User: The target is the glutaredoxin-like protein C5orf63 homolog from Nematocera.

Target sequence: MRRVFPWSCRRHSHRGKPTVTLFSTEACTLCHDVVQELQPFQERIELEVVDIGRKENVRFLRLYRYDIPVIFLNGEFISEHRLNLQLFRRKLEEFELYE

Starting nanobody, numbered sequentially along the chain: QVQLVESGGGLVQAGDSLRLACAASGITDDIFSMGWFRQAPGKEREYIARISLPSGNAYYADSVKGRYTISRDNAKNTAYLQMNSLKPEDTANYYCAARDGFGAAVRESDYDYWGQGTQVTVSS

A model of the two together, with the target as the first chain:
């Protein structure tokens, strides 16, 4: 089943550099790999790392603890466990065409 | 809908500190980020800071970087702006704003909800 972004956004208007949301923990080696794979895109995205191990983020722990890294682009699910780089590039290019 | 109410403004002396608060109420589950703008008389609204509610990442305009700190308390749906080393040129009406969309939100048009403002006056 396709993942849905846990933060509801009633408006789907997206302005400015797109937001990449990465659900992660400090100890997650695969999550660190995703951050490195995203480095070439740093001028085209705004990376938001959400540490699900912090207590203010406990609601995400139930959703993602066994599936991290979980990656969204502007609230659209991209992949879990690994970055699907091909899909990510395609979706990023689609967003940039509308700018 | 979302209502934003700013508080904490007032008259202070140059070099003083001041802490503004912005309380969000209504249907706030959709708020992704909150920010602060200011408007001096005769000038356009100036972006000064924003914070992402999911990540806690804070971002600042160059004009205030190093002097202002934005923070959040998600349990209270409140964003705070700590302003240190205040200068007379910081005198302005300060507005809280909130956004329920994605993307880097640095322009006035990027924000969906606005407070009524709180006045900060810094005398020399």
């Amino acid at each position: 089943m396709r993942r849905v972004f846990p933060w509801s956004c009633r408006r789907h208007s997206h302005r400015g550099k797109p937001t990449v949301t990465l659900f992660s923990t400090e100890a997650c080696t695969l999550c660190h790999d995703v951050v490195q794979e995203l480095q070439p895109f740093q001028e085209r995205i705004e990376l938001e790392v959400v540490d699900i191990g912090r207590k203010e983020n406990v609601r995400f722990l139930r959703l993602y603890r066994y599936d991290i890294p979980v990656i969204f682009l502007n609230g659209e699910f991209i992949s879990e466990h690994r970055l699907n780089l091909q899909l990510f590039r395609r979706k990023l290019e689609e967003f940039e065409l509308y700018e | 809908q979302v209502q934003l109410v700013e508080s904490g403004g007032g008259l202070v002396q140059a070099g003083d500190s001041l802490r503004l608060a912005c309380a969000a109420s209504g249907i706030t589950d959709d708020i992704f980020s909150m920010g602060w703008f200011r408007q001096a008389p005769g000038k356009e609204r100036e972006y000064i800071a924003r914070i992402s509610l999911p990540s806690g990442n804070a971002y600042y305009a160059d004009s205030v970087k190093g002097r202002y700190t934005i923070s959040r308390d998600n349990a209270k749906n409140t964003a705070y702006l700590q302003m240190n080393s205040l200068k007379p040129e910081d005198t302005a009406n300060y507005y809280c704003a909130a956004r329920d969309g994605f993307g880097a939100a640095v322009r006035e048009s990027d924000y969906d909800y606005w407070g009524q403002g709180t006045q900060v006056t810094v005398s020399s």

Advisor: All structures and outcomes here are computed predictions, not measurements.

User: What does F102R, in the binder's CDR3, do?

Advisor: It is predicted to destabilize the complex strongly, so the starting design remains the parent. F102 rests against target F5, C9, H14, T19, N74 and G75, with a backbone hydrogen bond to R15. The variant cannot be placed reliably, but a positive charge probably suits this partly nonpolar site, flanked by arginines, much less than an aromatic ring does.

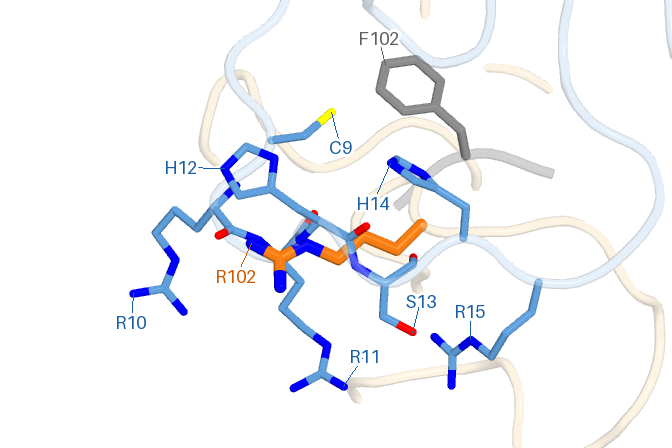
F102R overlaid on the parent's pose, with the old side chain gray, the new one orange and target residues C9 to R15 blue. The close-ups each come from a single predicted structure, whose polar contacts are dashed; only those that persist from model to model count as bonds in the text.

User: And S52N, in CDR2?

Advisor: Predicted binding is improved, and this variant becomes the parent. Serine hydrogen bonds to target E48, whereas asparagine bonds to both E46 and E48 and lies against E48. The longer amide appears better able to span the two carboxylates. Binder N57 also engages E48, although binder F32 loses contact with target F5.

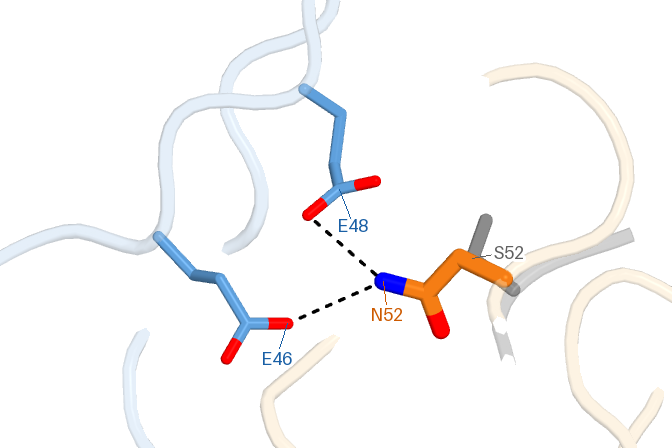
S52N beside target E46 and E48.

User: What about D30N/R99D, in CDR1 and CDR3?

Advisor: Predicted binding is reduced. In the parent, D30 touches target S8, and R99 sits near the similarly charged target R15. Reversing that charge might seem helpful, but the variant has no dependable pose, and neither substitution can be blamed individually.

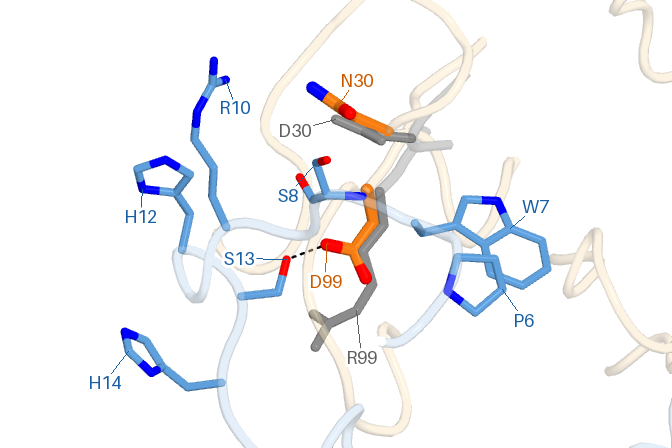
D30N/R99D with target W7, S8, R10 and H12 to H14.

User: How does A104R, in CDR3, fare?

Advisor: Predicted binding is essentially unchanged, so the parent stays. Alanine's backbone hydrogen bond with target K17 gives way to glancing contacts with S13, K17 and E46. Hydrogen bonds are both gained and lost elsewhere, and the arginine finds no firm partner in this pose.

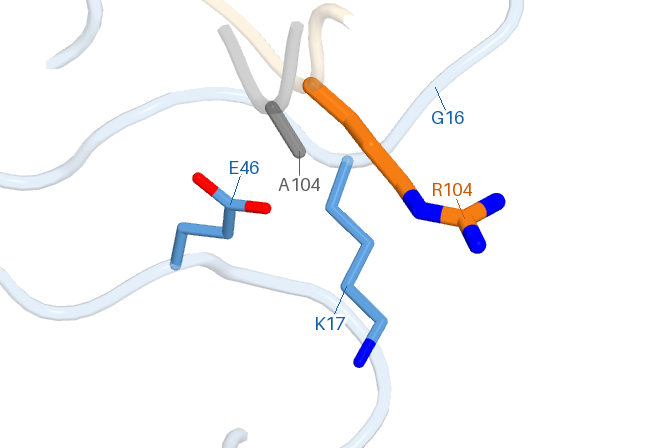
A104R near target G16, K17 and E46.

User: What happens with R99F?

Advisor: Predicted binding stays about level, and the substitution is not kept. Phenylalanine removes the positive charge near target R15 and leans on H12. That benefit may be offset elsewhere, as binder I31 and S109 lose hydrogen bonds and binder F102 leaves target T19.

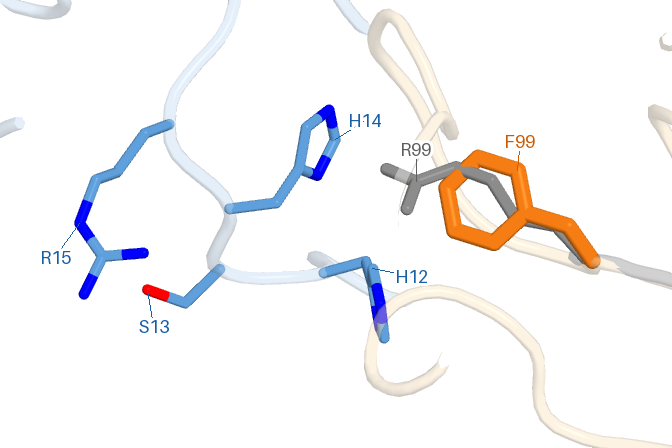
R99F alongside target H12 to R15.

User: And D100V, next along CDR3?

Advisor: It is predicted to destabilize the complex. D100 has no consistent target partner in this parent, and valine only grazes target R10, so direct contacts explain little. Binder S109 and D110 lose hydrogen bonds to target R15, suggesting an indirect effect on the loop.

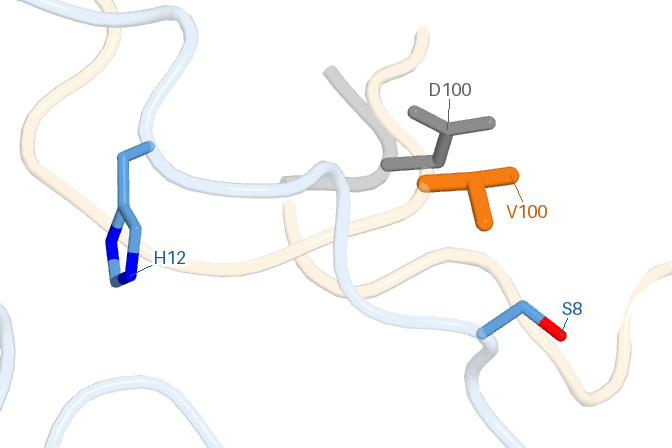
D100V with target S8 and H12.

User: What does G101L do in the same loop?

Advisor: Predicted binding is sharply reduced. G101 only brushes target S13, and the variant's placement is uncertain. Glycine may allow a backbone shape or close approach that leucine cannot, right beside binder F102.

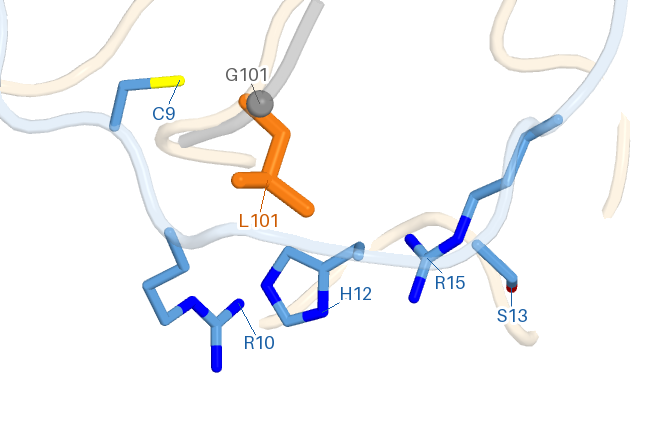
G101L among target C9, R10, H12, S13 and R15.

User: How about N52W/P54L/G103T, across CDR2 and CDR3?

Advisor: Together they are predicted to destabilize the complex greatly. In the parent, N52 bonds to target E46 and E48, P54 sits against target W7, and the G103 backbone bonds to target T19. No trustworthy pose emerges. Replacing a compact amide with a bulky ring could hurt, as could losing the proline and glycine that help shape the loops.

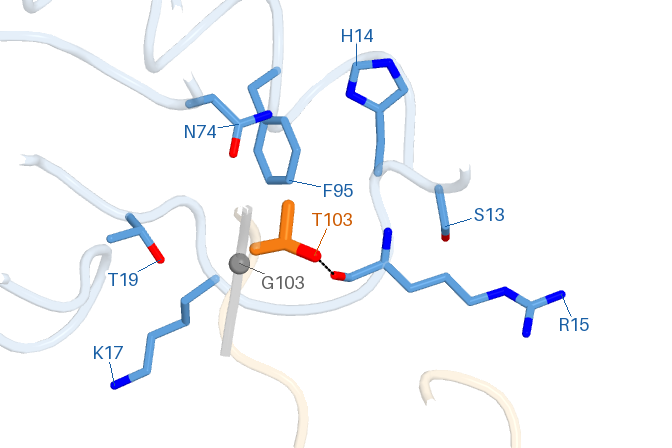
G103T near target S13 to R15, K17, T19 and N74.

User: And R50Y/G103L, in those same loops?

Advisor: Predicted binding falls steeply. Tyrosine cannot reproduce the salt bridge from R50 to target E46, and leucine may crowd the spot where G103 approaches target T19. Without a reliable structure, either explanation remains possible.

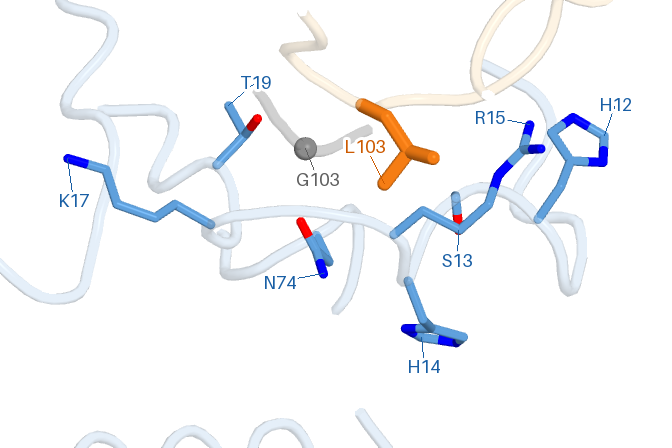
G103L laid onto the parent's pose, with target H12 to R15, T19 and N74.

User: What comes of P54T/D100L/A104L?

Advisor: The complex is predicted to be much less stable. The variant removes the proline ring that meets target W7 and adds two leucines to CDR3, one where A104 bonds to the backbone of target K17. Its binding geometry is unresolved, so the contacts cannot single out a cause.

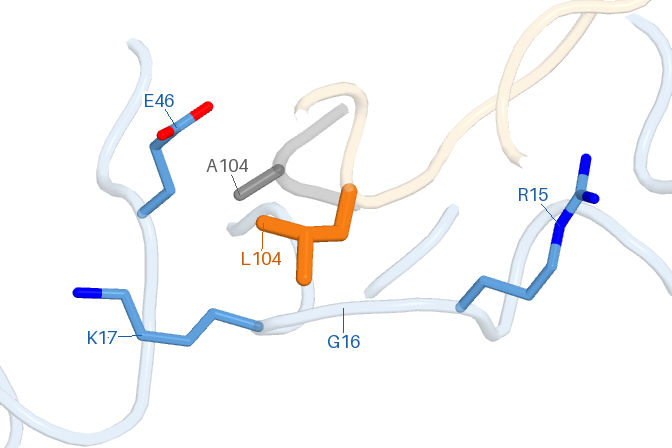
A104L superimposed on the parent's pose, near target R15 to K17 and E46.

User: What about Y59H, in CDR2?

Advisor: Predicted binding is greatly reduced. Y59 lies against target E46 and hydrogen bonds to E48. The variant cannot be positioned with confidence, but the shorter histidine probably fails to supply both the ring contact and the reach of tyrosine's hydroxyl.

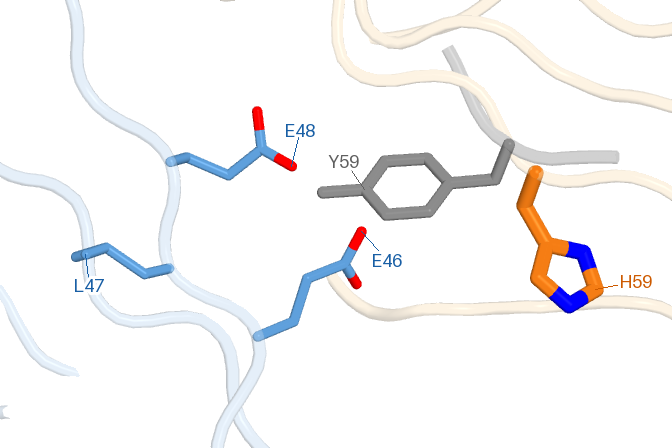
Y59H beside target E46, L47 and E48.

User: How does D30F/R99S/G103Y turn out?

Advisor: It is predicted to destabilize the complex severely, leaving no credible pose. Large rings replace D30, beside target S8, and G103, at target T19. Every variant replacing G103 so far fares badly, which suggests limited room there, though each carries other substitutions too.

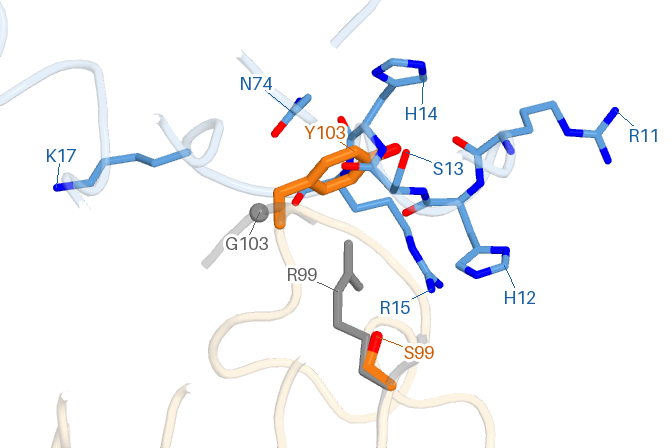
G103Y and R99S on the parent's pose, with target R11 to R15, K17 and N74.

User: And F32Y/R99Y/A104R, in CDR1 and CDR3?

Advisor: Predicted binding is greatly improved, and all three join S52N in the new parent. The pose shifts: the ring at binder position 32 moves from target T19 to W7, Y99 rests on target R10 instead of holding a charge near R15, and R104 forms a salt bridge with target E46. Binder P54 gains a backbone hydrogen bond to target N57 and binder D100 pairs with target R10, while binder N52 lets go of E46. A104R alone made little difference, so the gain seems to need one or both tyrosines, perhaps to bring the arginine within reach of its partner.

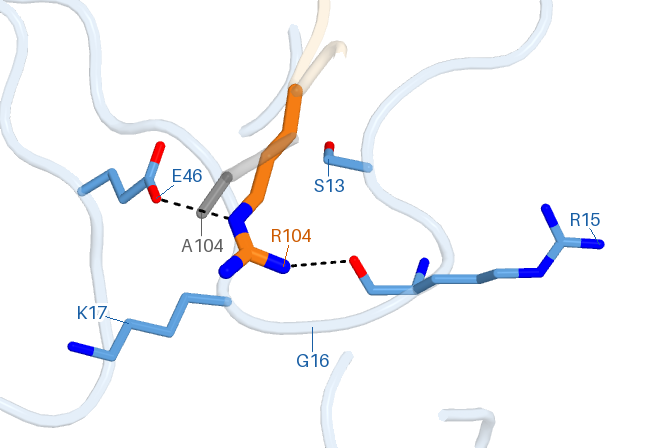
A104R with target S13, R15, G16, K17 and E46.

User: What does Y32F/Y99K/D100E do to that parent?

Advisor: It is predicted to destabilize the complex markedly. The binder shifts, with F32 back on target T19 and K99 placing a positive charge near target R15. E100 does not keep the salt bridge to target R10, and CDR2 loses contacts with target L47, V50 and N57. Much of the previous rearrangement appears undone.

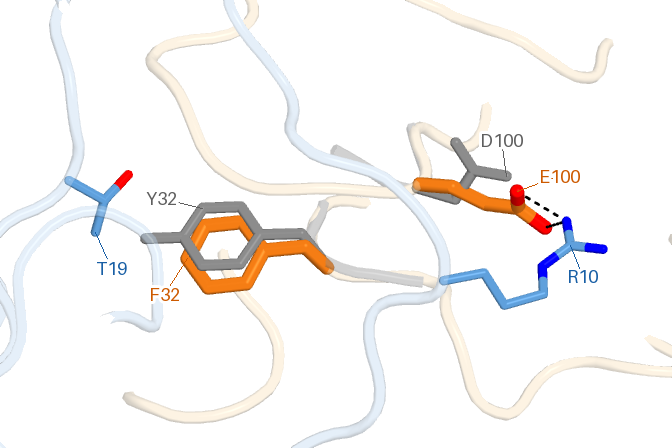
Y32F and D100E near target R10 and T19, with the parent laid onto the new pose.

User: What about D29Q/Y59P/G103Y, one in each CDR?

Advisor: Predicted binding drops sharply, with no well-defined pose. D29 and G103 only skim the target in this parent, whereas Y59 engages target E46 and E48. Proline removes that ring and hydroxyl and may distort the backbone. This fits the Y59H result, though the other substitutions could contribute.

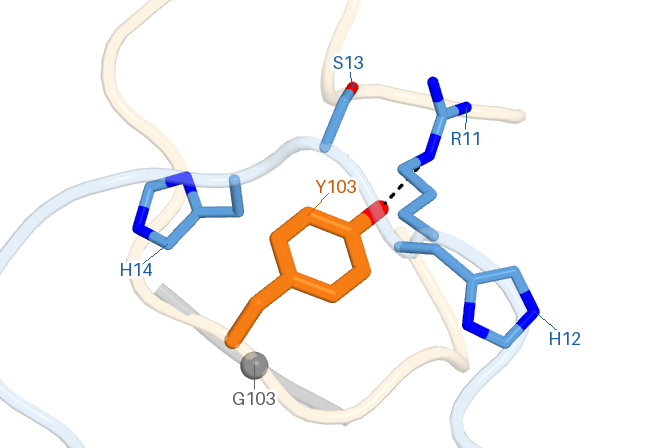
G103Y beside target R11 to H14.

User: And Y32F/N52S/Y99K?

Advisor: Predicted binding is heavily reduced. In a shifted pose, binder residue 32 leaves target W7 for R59 and F60, and K99 has no lasting partner. S52 keeps a hydrogen bond to target E48, but binder N57 loses its hold there. Both variants containing Y32F/Y99K do poorly, which supports the tyrosines without separating their roles.

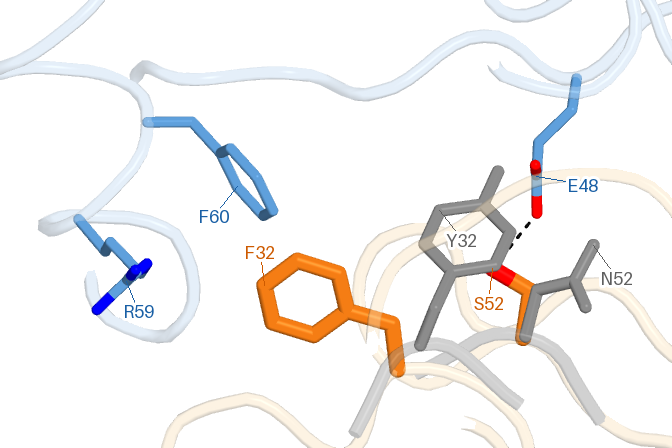
Y32F and N52S with target E48, R59 and F60, the parent overlaid on the new pose.

User: How does D100V/R107S, within CDR3, fare?

Advisor: The pair is predicted to stabilize the complex and is carried into the parent. S107 removes a positive charge pressed against target R15, plausibly easing repulsion. V100 gives up the salt bridge to target R10, but binder D30 forms one instead, and binder Y99 bonds to the backbone of target R11. D100V alone was unfavorable earlier, so R107S may drive the gain, but the parent differs and no variant isolates it.

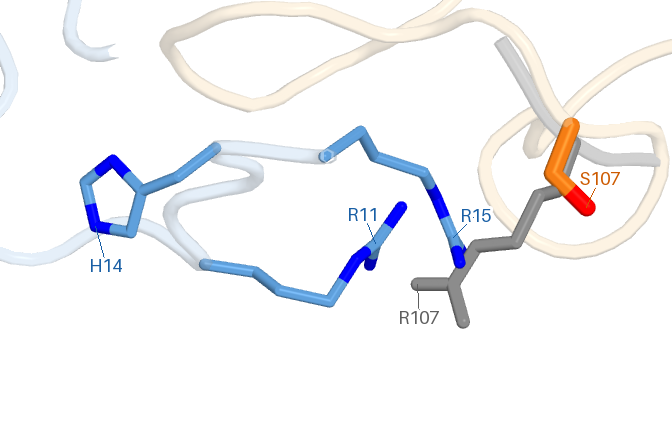
R107S near target R11, H14 and R15.

User: What happens with N57G/D112S, in the binder's CDR2 and CDR3?

Advisor: Predicted binding is much reduced. Glycine lacks the amide that bonds to target E48 and the L47 backbone, and serine loses the salt bridge from D112 to target R11. Binder D30 also disengages from target R10. Polar links disappear in two regions, and either substitution could be responsible.

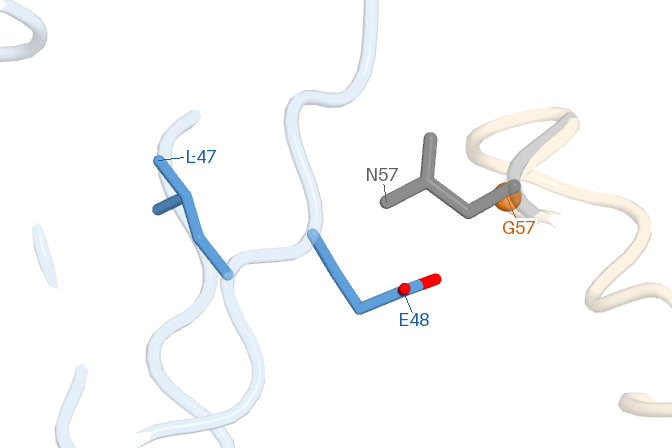
Binder N57G beside target L47 and E48.

User: And R104Y, in CDR3?

Advisor: It is predicted to destabilize the complex strongly. R104 forms a salt bridge with target E46, lies along H14 and K17, and hydrogen bonds with S13 and the R15 backbone. Tyrosine merely rests against target G16 and E46, and binder D30 and Y99 lose bonds too. In this pose, arginine's charge and flexible reach seem to matter more than bulk.

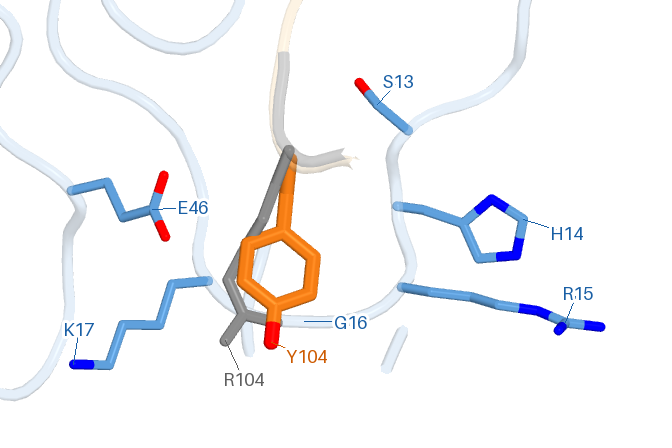
R104Y with target S13 to K17 and E46.

User: Which design comes out best overall?

Advisor: The one carrying F32Y/S52N/R99Y/D100V/A104R/R107S. Its predicted binding is far better than the starting nanobody's, and its interface is modelled with confidence.

Its sequence: QVQLVESGGGLVQAGDSLRLACAASGITDDIYSMGWFRQAPGKEREYIARINLPSGNAYYADSVKGRYTISRDNAKNTAYLQMNSLKPEDTANYYCAAYVGFGRAVSESDYDYWGQGTQVTVSS

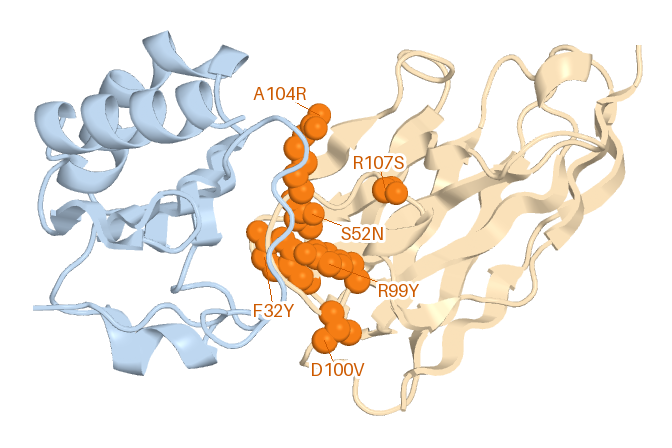
The whole final complex, with the target pale blue, the binder pale orange and side chains that differ from the start as orange spheres.

User: What does this target want from a binder?

Advisor: The predictions favor hydrogen bond donors and positive charges around target E46 and E48. Binder R50 and R104 pair with E46, while binder N52, S55, N57 and Y59 bond to E48. Single substitutions support asparagine over serine at 52, tyrosine over histidine at 59, and arginine over tyrosine at 104, although introducing that arginine only comes with a gain alongside Y32 and Y99.

They also favor rings on the less polar surfaces: binder F102 against target F5, W7 and T19, and binder Y32 and P54 against W7. Along the target's basic stretch of R10, R11 and R15, the preferred partners are acidic, namely binder D30, D112 and D110, with neutral residues at binder positions 99 and 107. Removing a positive charge is not always enough, as R99F shows.

The predictions argue against arginine at binder position 102, bulk at G101 and, less certainly, at G103, and trimming the polar side chains that reach the target's charged patches.